# Mutations in a nanobody designed against molybdopterin synthase catalytic subunit

Target, molybdopterin synthase catalytic subunit from Gammaproteobacteria: MSSQIIDCHFEPYQLLNEHQQTLQAGSFGACACFVGSMRDFNDNASVSGMQLEHYPQMTAHYLDKLEQQARQQWPLLDCLIVHRVGAIAPNDPIVLIGCWSAHRRAALEACAWLIEELKQRAPFWKKETRPDGERWVESNTDGH

Starting nanobody, numbered sequentially along the chain: EVQLVESGGGLVQAGGSLRLSCVASGITISTDDLAWYRQPPGNERDWVATIMGEELYSADSVKGRFTVSRDNAKNTLYLQMNSLEPEDTATYYCWDMDNGIWGQGTLVTVSS

This is the structural model for those sequences.
């Protein structure tokens, strides 16, 4: 299964379960996953939302390459990356990573590696959105 | 050995220009997807620009000011930086997406 970029709310645990059901029964012994969500608090201030921007062709290609690189480094049976862009509200899921393998070490290591690669290298940027002019906080996140 | 080496950084006044180079050795980068990232002091690494086939992409903060290019004969990726601002001060890294390798970085300091 290839990676996905989406611009709306998603249900990460439902999506993970649905994706797992597409795998051959009995083929995997481990699943490691990560769900990243938007916090509603940052630096003792309430956060009302953010806007993530991207170039669709480039980011889709980047995620496909990242998945390929994970498969080359670990004996994964499957790998899934779903990343949300656009307007995101507190408590919204932003990212889901799933890694399936025969044994736990490959799934755990690949998942951890993908988390760090996405955090450090995903070419998203925040566009400042000011519903009331003063509620958006950008000071402790990567990139513009 | 396989490596990417950035050069061309330095101190420049606001409004000035620099051209960064990233020279690959031990690999050929002519068909690779390549990018520039930067890490401002005390901050995390930010995406700057990408070259993917014939397509060029850049972050909004540098659009119109920075241009990424490559010279396949020299096995080199470039970043032309114009109209530099103090906010552009950072260590600049090149990255080869296909091989998953980073350069060591080159420091750019833009003074007001």
């Amino acid at each position: 299964m290839s990676s996905q970029i989406i611009d709306c709310h998603f249900e990460p645990y439902q999506l993970l379960n649905e994706h797992q059901q597409t795998l051959q029964a009995g083929s995997f012994g481990a699943c490691a996953c990560f769900v990243g969500s938007m916090r509603d608090f940052n630096d003792n201030a309430s956060v009302s939302g953010m806007q993530l921007e991207h170039y669709p062709q480039m980011t889709a290609h980047y995620l496909d390459k990242l998945e390929q690189q994970a498969r080359q480094q670990w004996p994964l049976l499957d790998c899934l990356i779903v990343h949300r862009v656009g307007a995101i509200a507190p408590n919204d899921p932003i990212v889901l990573i799933g890694c399936w393998s025969a044994h736990r070490r490959a799934a755990l290591e690949a998942c951890a590696w993908l988390i760090e690669e996405l955090k450090q290298r995903a070419p998203f940027w925040k566009k400042e959105t000011r519903p009331d002019g003063e509620r958006w906080v950008e000071s402790n996140t990567d990139g513009h | 050995e396989v490596q990417l080496v950035e050069s061309g950084g330095g101190l420049v006044q606001a409004g000035g220009s620099l051209r960064l180079s990233c020279v690959a050795s031990g690999i050929t980068i002519s068909t690779d997807d390549l990018a520039w990232y930067r890490q401002p002091p005390g901050n995390e690494r930010d995406w700057v620009a990408t070259i993917m086939g014939e397509e060029l992409y850049s972050a909004d903060s540098v659009k119109g000011r920075f241009t990424v290019s490559r010279d396949n004969a020299k096995n080199t990726l470039y970043l032309q930086m114009n109209s530099l601002e103090p906010e552009d001060t950072a260590t600049y890294y090149c990255w080869d997406m296909d091989n998953g390798i980073w350069g060591q970085g080159t420091l750019v300091t833009v003074s007001s």

All structures and changes in binding were computed, not determined by experiment.

Step 1. With glycine 100 mutated to arginine in CDR3, the binder was expected to bind more tightly. Glycine had only grazed target Gln69, whereas arginine hydrogen-bonded to it, lay against target Gln69 and Trp113, and formed a salt bridge with target Glu117. These gains apparently outweighed the nearby positive charge of target Arg121 and the loss of packing between binder Trp95 and target Tyr62. The variant became the template.

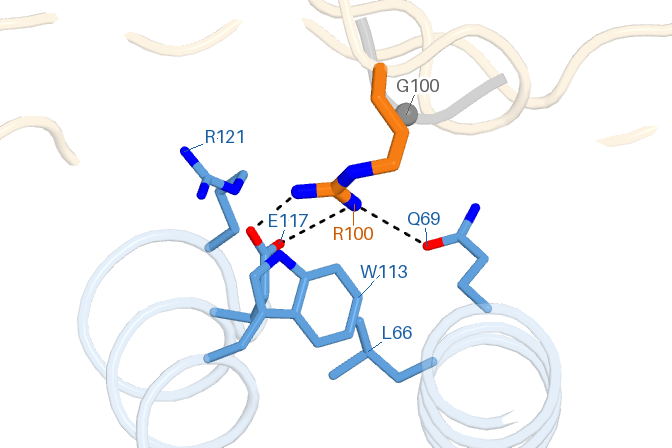
Glycine 100 (gray) to arginine (orange), with target Leu66, Gln69, Trp113, Glu117 and Arg121 in blue. These views use one predicted model apiece and draw its polar contacts as dashes; a bond that most other predictions lack is treated as absent in the text.

Step 2. The predicted outcome of mutating tryptophan 95 to glutamine in CDR3 was a large loss of target engagement. The indole had rested against target Arg121, and the variant could not be placed reliably on the target. A smaller, neutral amide may have been a poor substitute for that broad aromatic surface. Trp95 was retained.

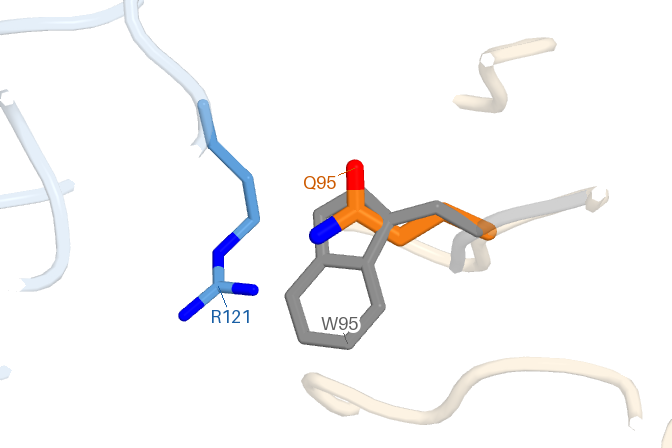
Tryptophan 95 to glutamine, overlaid on the template's pose, with target Arg121.

Step 3. Modelled affinity after mutation of methionine 52 to arginine in CDR2 stood far below that of the template. Methionine had packed against target Met58 and His61, and no dependable binding mode emerged with arginine. A charged group was probably ill suited to this largely nonpolar contact, and the mutation was discarded.

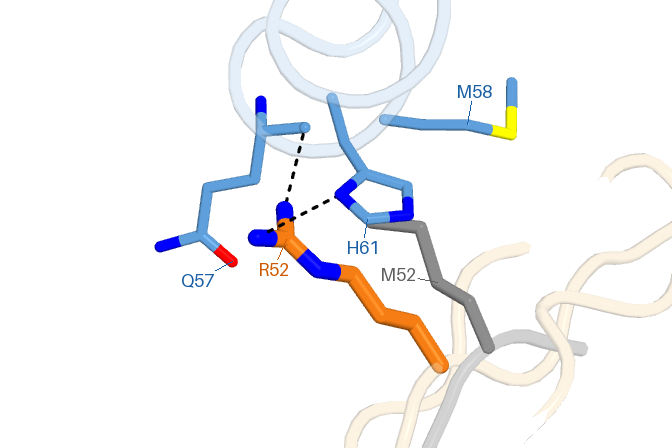
Methionine 52 to arginine, with target Gln57, Met58 and His61.

Step 4. With aspartate 98 mutated to histidine in CDR3, the binder was expected to bind much less tightly. Aspartate had formed a salt bridge with target Lys65, which a mostly neutral imidazole presumably could not replace. The variant's position on the target was uncertain, and the template was unchanged.

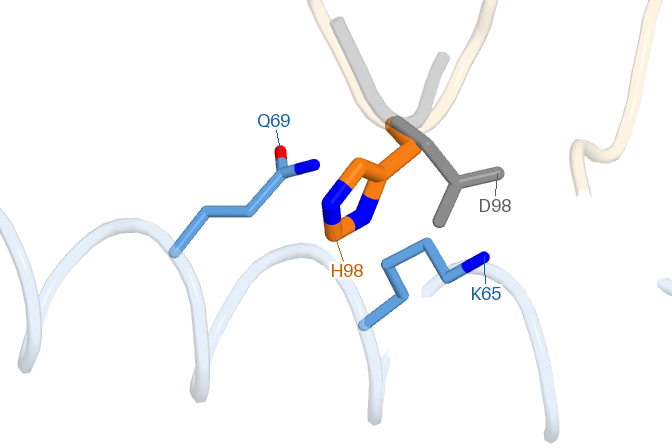
Aspartate 98 to histidine, overlaid on the template's pose, with target Lys65 and Gln69.

Step 5. The computed outcome of mutating aspartate 33 to glutamate in CDR1 was a loss of engagement. Both acids hydrogen-bonded to target His61 and paired with target Lys65, and glutamate also packed against both residues. The contacts therefore did not explain the decline. The template kept Asp33.

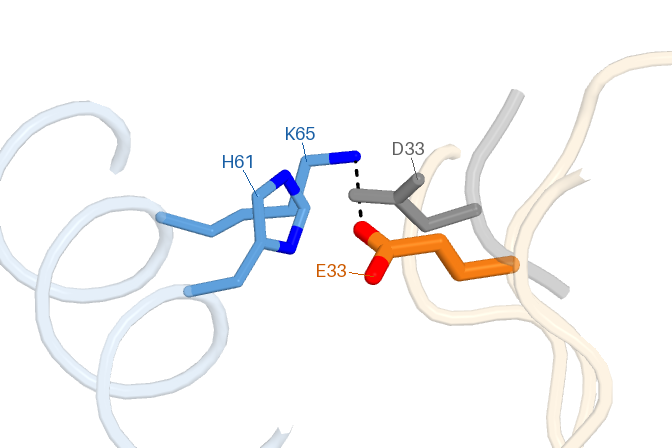
Aspartate 33 to glutamate, with target His61 and Lys65.

Step 6. Predicted affinity after mutation of aspartate 98 to arginine in CDR3 fell far below that of the template. A positive side chain replaced the acid that had paired with target Lys65, and no reliable complex was obtained. Together with step 4, this suggested that the negative charge mattered. Asp98 was retained.

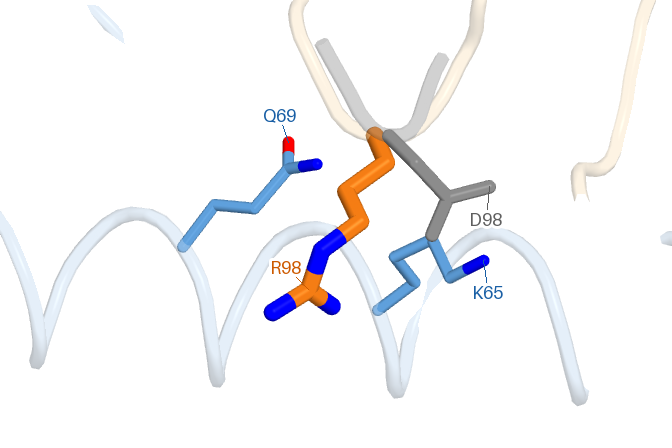
Aspartate 98 to arginine, overlaid on the template's pose, with target Lys65 and Gln69.

Step 7. With tyrosine 57 mutated to phenylalanine in CDR2, much weaker binding was expected. Tyrosine had lain against target Tyr55 and Met58, and the variant could not be positioned with confidence. Phenylalanine lacks only the hydroxyl, which had made no evident hydrogen bond to the target, so the contacts left this result unexplained. The mutation was not kept.

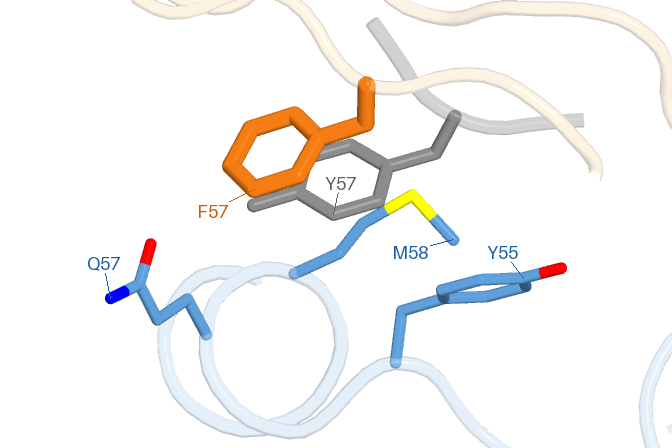
Tyrosine 57 to phenylalanine, with target Tyr55, Gln57 and Met58.

Step 8. The predicted outcome of mutating alanine 59 to glutamine in CDR2 was improved engagement. Alanine had made no consistent contact, whereas glutamine packed against Trp125 in a target loop. The larger side chain probably reached aromatic surface that a methyl group could not. Gln59 entered the template.

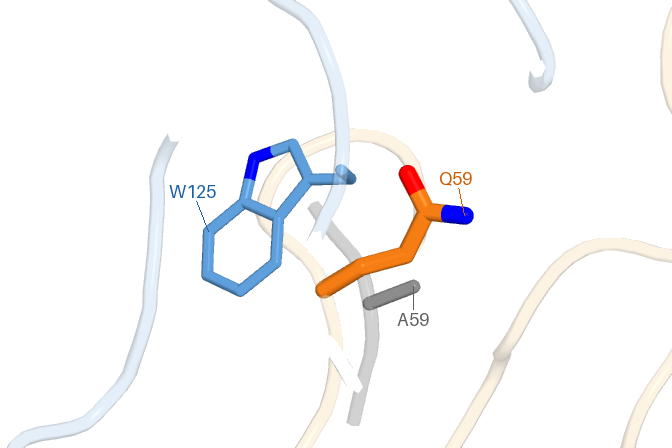
Alanine 59 to glutamine, with target Trp125.

Step 9. Computed affinity after mutation of tryptophan 95 to aspartate in CDR3 stood above that of the template. Aspartate preserved the packing against target Arg121 and added a salt bridge to it. Charge pairing, unavailable to the glutamine of step 2, seemed to more than repay the loss of the ring. Asp95 was carried forward.

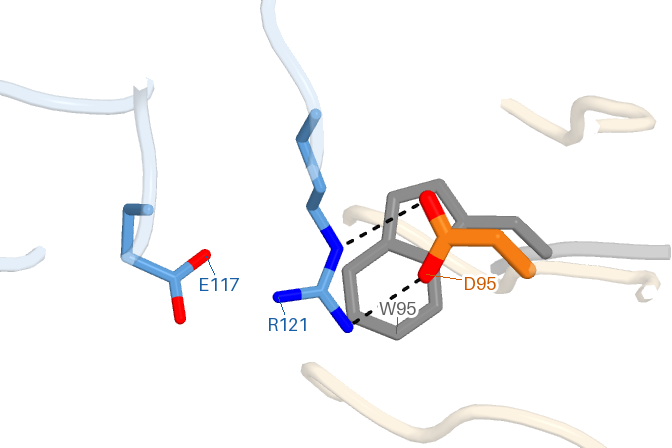
Tryptophan 95 to aspartate, with target Glu117 and Arg121.

Step 10. With aspartate 95 mutated to tyrosine, the binder was expected to bind less tightly. Tyrosine still leaned against target Arg121, but the salt bridge was gone. As with tryptophan, an aromatic ring appeared to serve less well here than the short acid, which was retained.

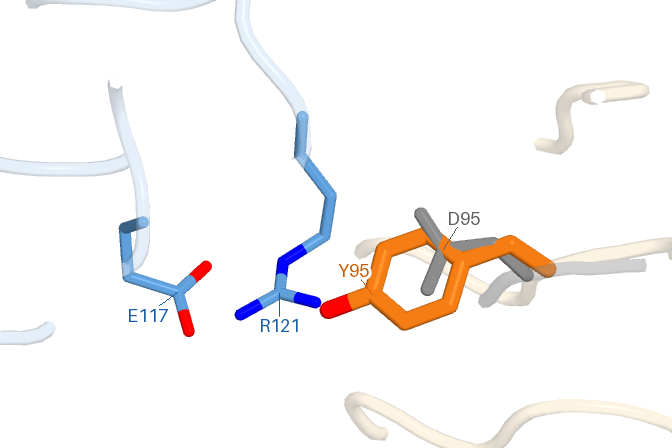
Aspartate 95 to tyrosine, with target Glu117 and Arg121.

Step 11. The modelled outcome of mutating isoleucine 101 to histidine in CDR3 was essentially no change in engagement. Each side chain only brushed target Arg121, suggesting that the position lay at the margin of the interface. The template kept Ile101.

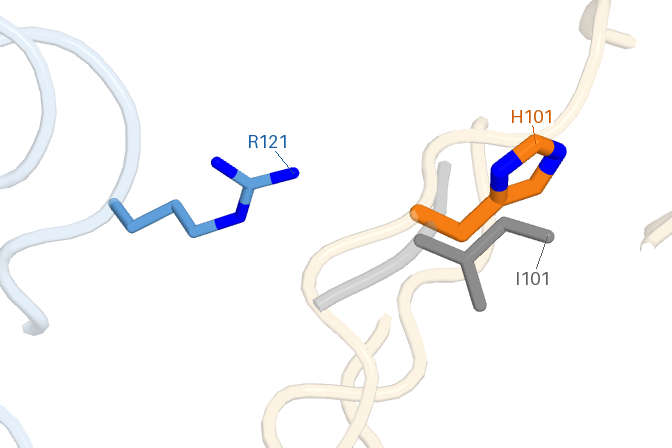
Isoleucine 101 to histidine, with target Arg121.

Step 12. Predicted affinity after mutation of binder isoleucine 101 to methionine was about level with that of the template. Although longer and more flexible, methionine made the same glancing contact with target Arg121, consistent with a minor role for this side chain. The mutation was not adopted.

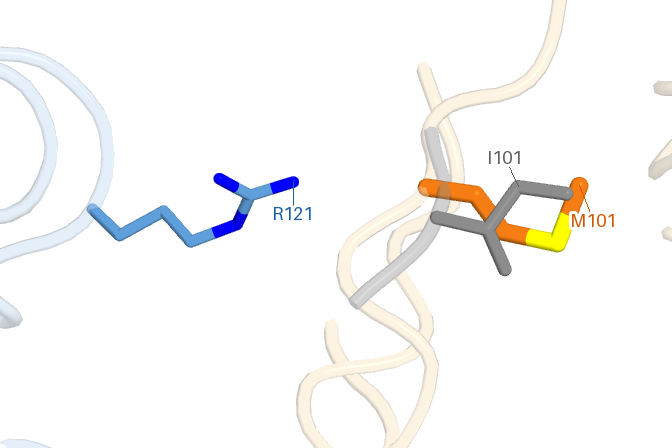
Isoleucine 101 to methionine, with target Arg121.

Step 13. With aspartate 33 mutated to tyrosine in CDR1, tighter binding was expected. The position gave up its hydrogen bond to target His61 and its salt bridge with target Lys65, and the ring settled against target Tyr62 and Lys65. Neighbouring binder Asp32 took over both polar interactions and also packed against His61. The benefit probably came from adding aromatic packing while preserving the polar contacts. This variant became the template.

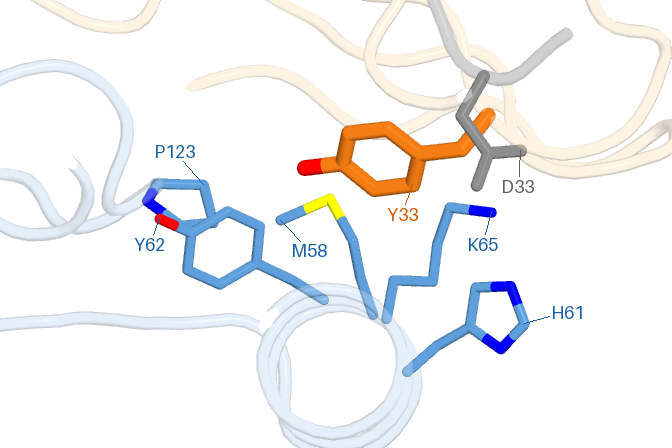
Aspartate 33 to tyrosine, with target Met58, His61, Tyr62, Lys65 and Pro123.

Step 14. The predicted outcome of mutating aspartate 95 to glutamate in CDR3 was a large loss of engagement. Glutamate kept both the packing and the salt bridge with target Arg121. Elsewhere, binder Met97 lost its packing against target Gln69, binder Tyr33 gained contact with target Met58, and binder Lys63 hydrogen-bonded to target Tyr55. The extra methylene may have fitted poorly, but these shifts did not account for so large a decline. Asp95 was retained.

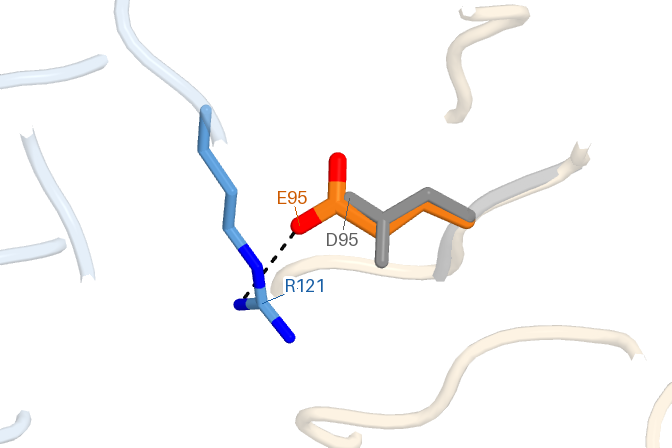
Aspartate 95 to glutamate, with target Arg121.

Step 15. Modelled affinity after mutation of glutamine 59 to valine in CDR2 stood roughly level with that of the template. Valine also lay against target Trp125, suggesting that reaching the ring mattered more than having an amide. Binder Tyr33 exchanged packing against target Lys65 for Met58, and binder Met97 lost packing against target Gln69. Binder Arg100 gained contact with target Glu117 but sat near the like charge of target Arg121. The template kept Gln59.

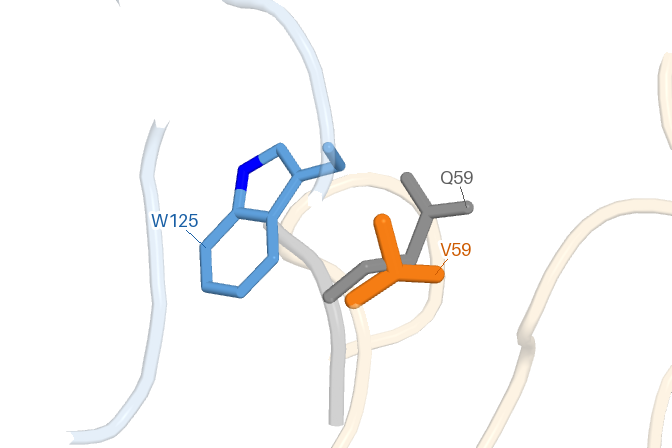
Glutamine 59 to valine, with target Trp125.

Step 16. With aspartate 95 mutated to glycine, the binder was expected to bind far less tightly. Glycine made no consistent target contact, and the nanobody adopted a different pose. Losing both the packing and the salt bridge with target Arg121 probably removed an anchor, and added backbone flexibility may have contributed. The mutation was discarded.

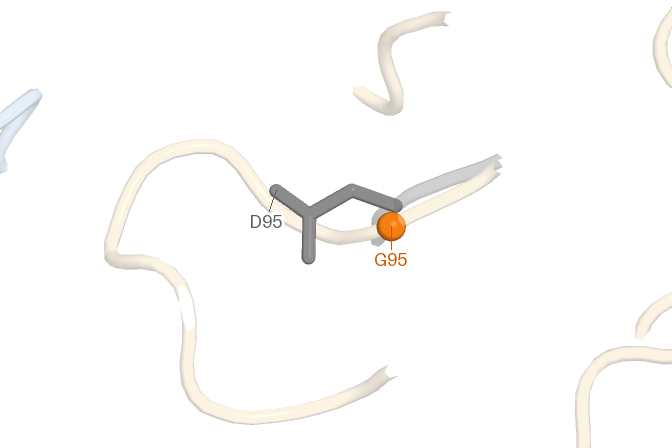
Aspartate 95 to glycine, with the template overlaid on the variant's pose.

The best design combined aspartate 33 to tyrosine, alanine 59 to glutamine, tryptophan 95 to aspartate and glycine 100 to arginine. It was predicted to bind far better than the starting nanobody, and its interface was modelled with confidence.

Final sequence: EVQLVESGGGLVQAGGSLRLSCVASGITISTDYLAWYRQPPGNERDWVATIMGEELYSQDSVKGRFTVSRDNAKNTLYLQMNSLEPEDTATYYCDDMDNRIWGQGTLVTVSS

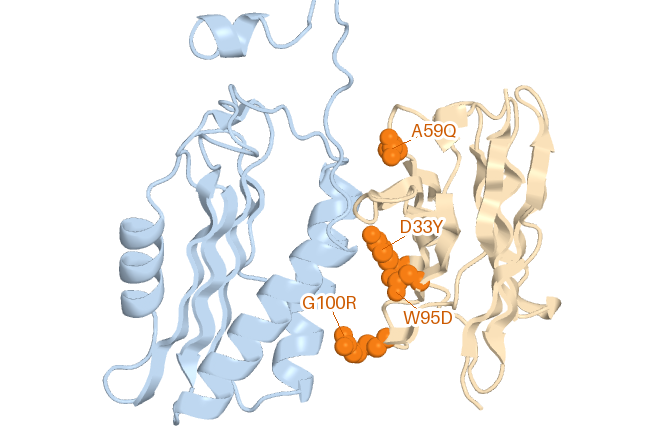
The final complex, with the target in pale blue, the binder in pale orange and side chains that differ from the start as orange spheres.

Overall, the predictions favored short acids facing the target's basic residues: binder Asp95 against target Arg121, and binder Asp32 and Asp98 against target Lys65. Framework Tyr37 and Trp102 also packed against Arg121, with Tyr37 hydrogen-bonding to its backbone. Along the target helix, the favored arrangement placed aromatic binder Tyr33 against Tyr62 and Lys65, and flexible, nonpolar binder Met97 against those residues, Leu66 and Gln69. Arginine was preferred to glycine at binder position 100, although only its packing against target Gln69 persisted in the final model.

The target patch formed by Tyr55, Met58, Pro123 and Trp125 was covered largely by aromatic and other uncharged side chains, namely binder Trp47, Thr50, Met52 and Tyr57. Hydrogen bonds ran from the backbone of binder Ser58 to target Tyr55 and from binder Asp60 to target Trp125. Either glutamine or valine at binder position 59 reached Trp125, while position 101 tolerated both replacements tried. The roles of unmutated residues rested on modelled contacts alone.

In the binder, the predictions disfavored arginine at position 52, phenylalanine at 57, histidine or arginine at 98, and every tested alternative to aspartate at 95, especially glutamine, glutamate and glycine. They also argued against treating glutamate as interchangeable with aspartate, since the longer acid lowered predicted binding at both 33 and 95 despite keeping the salt bridge.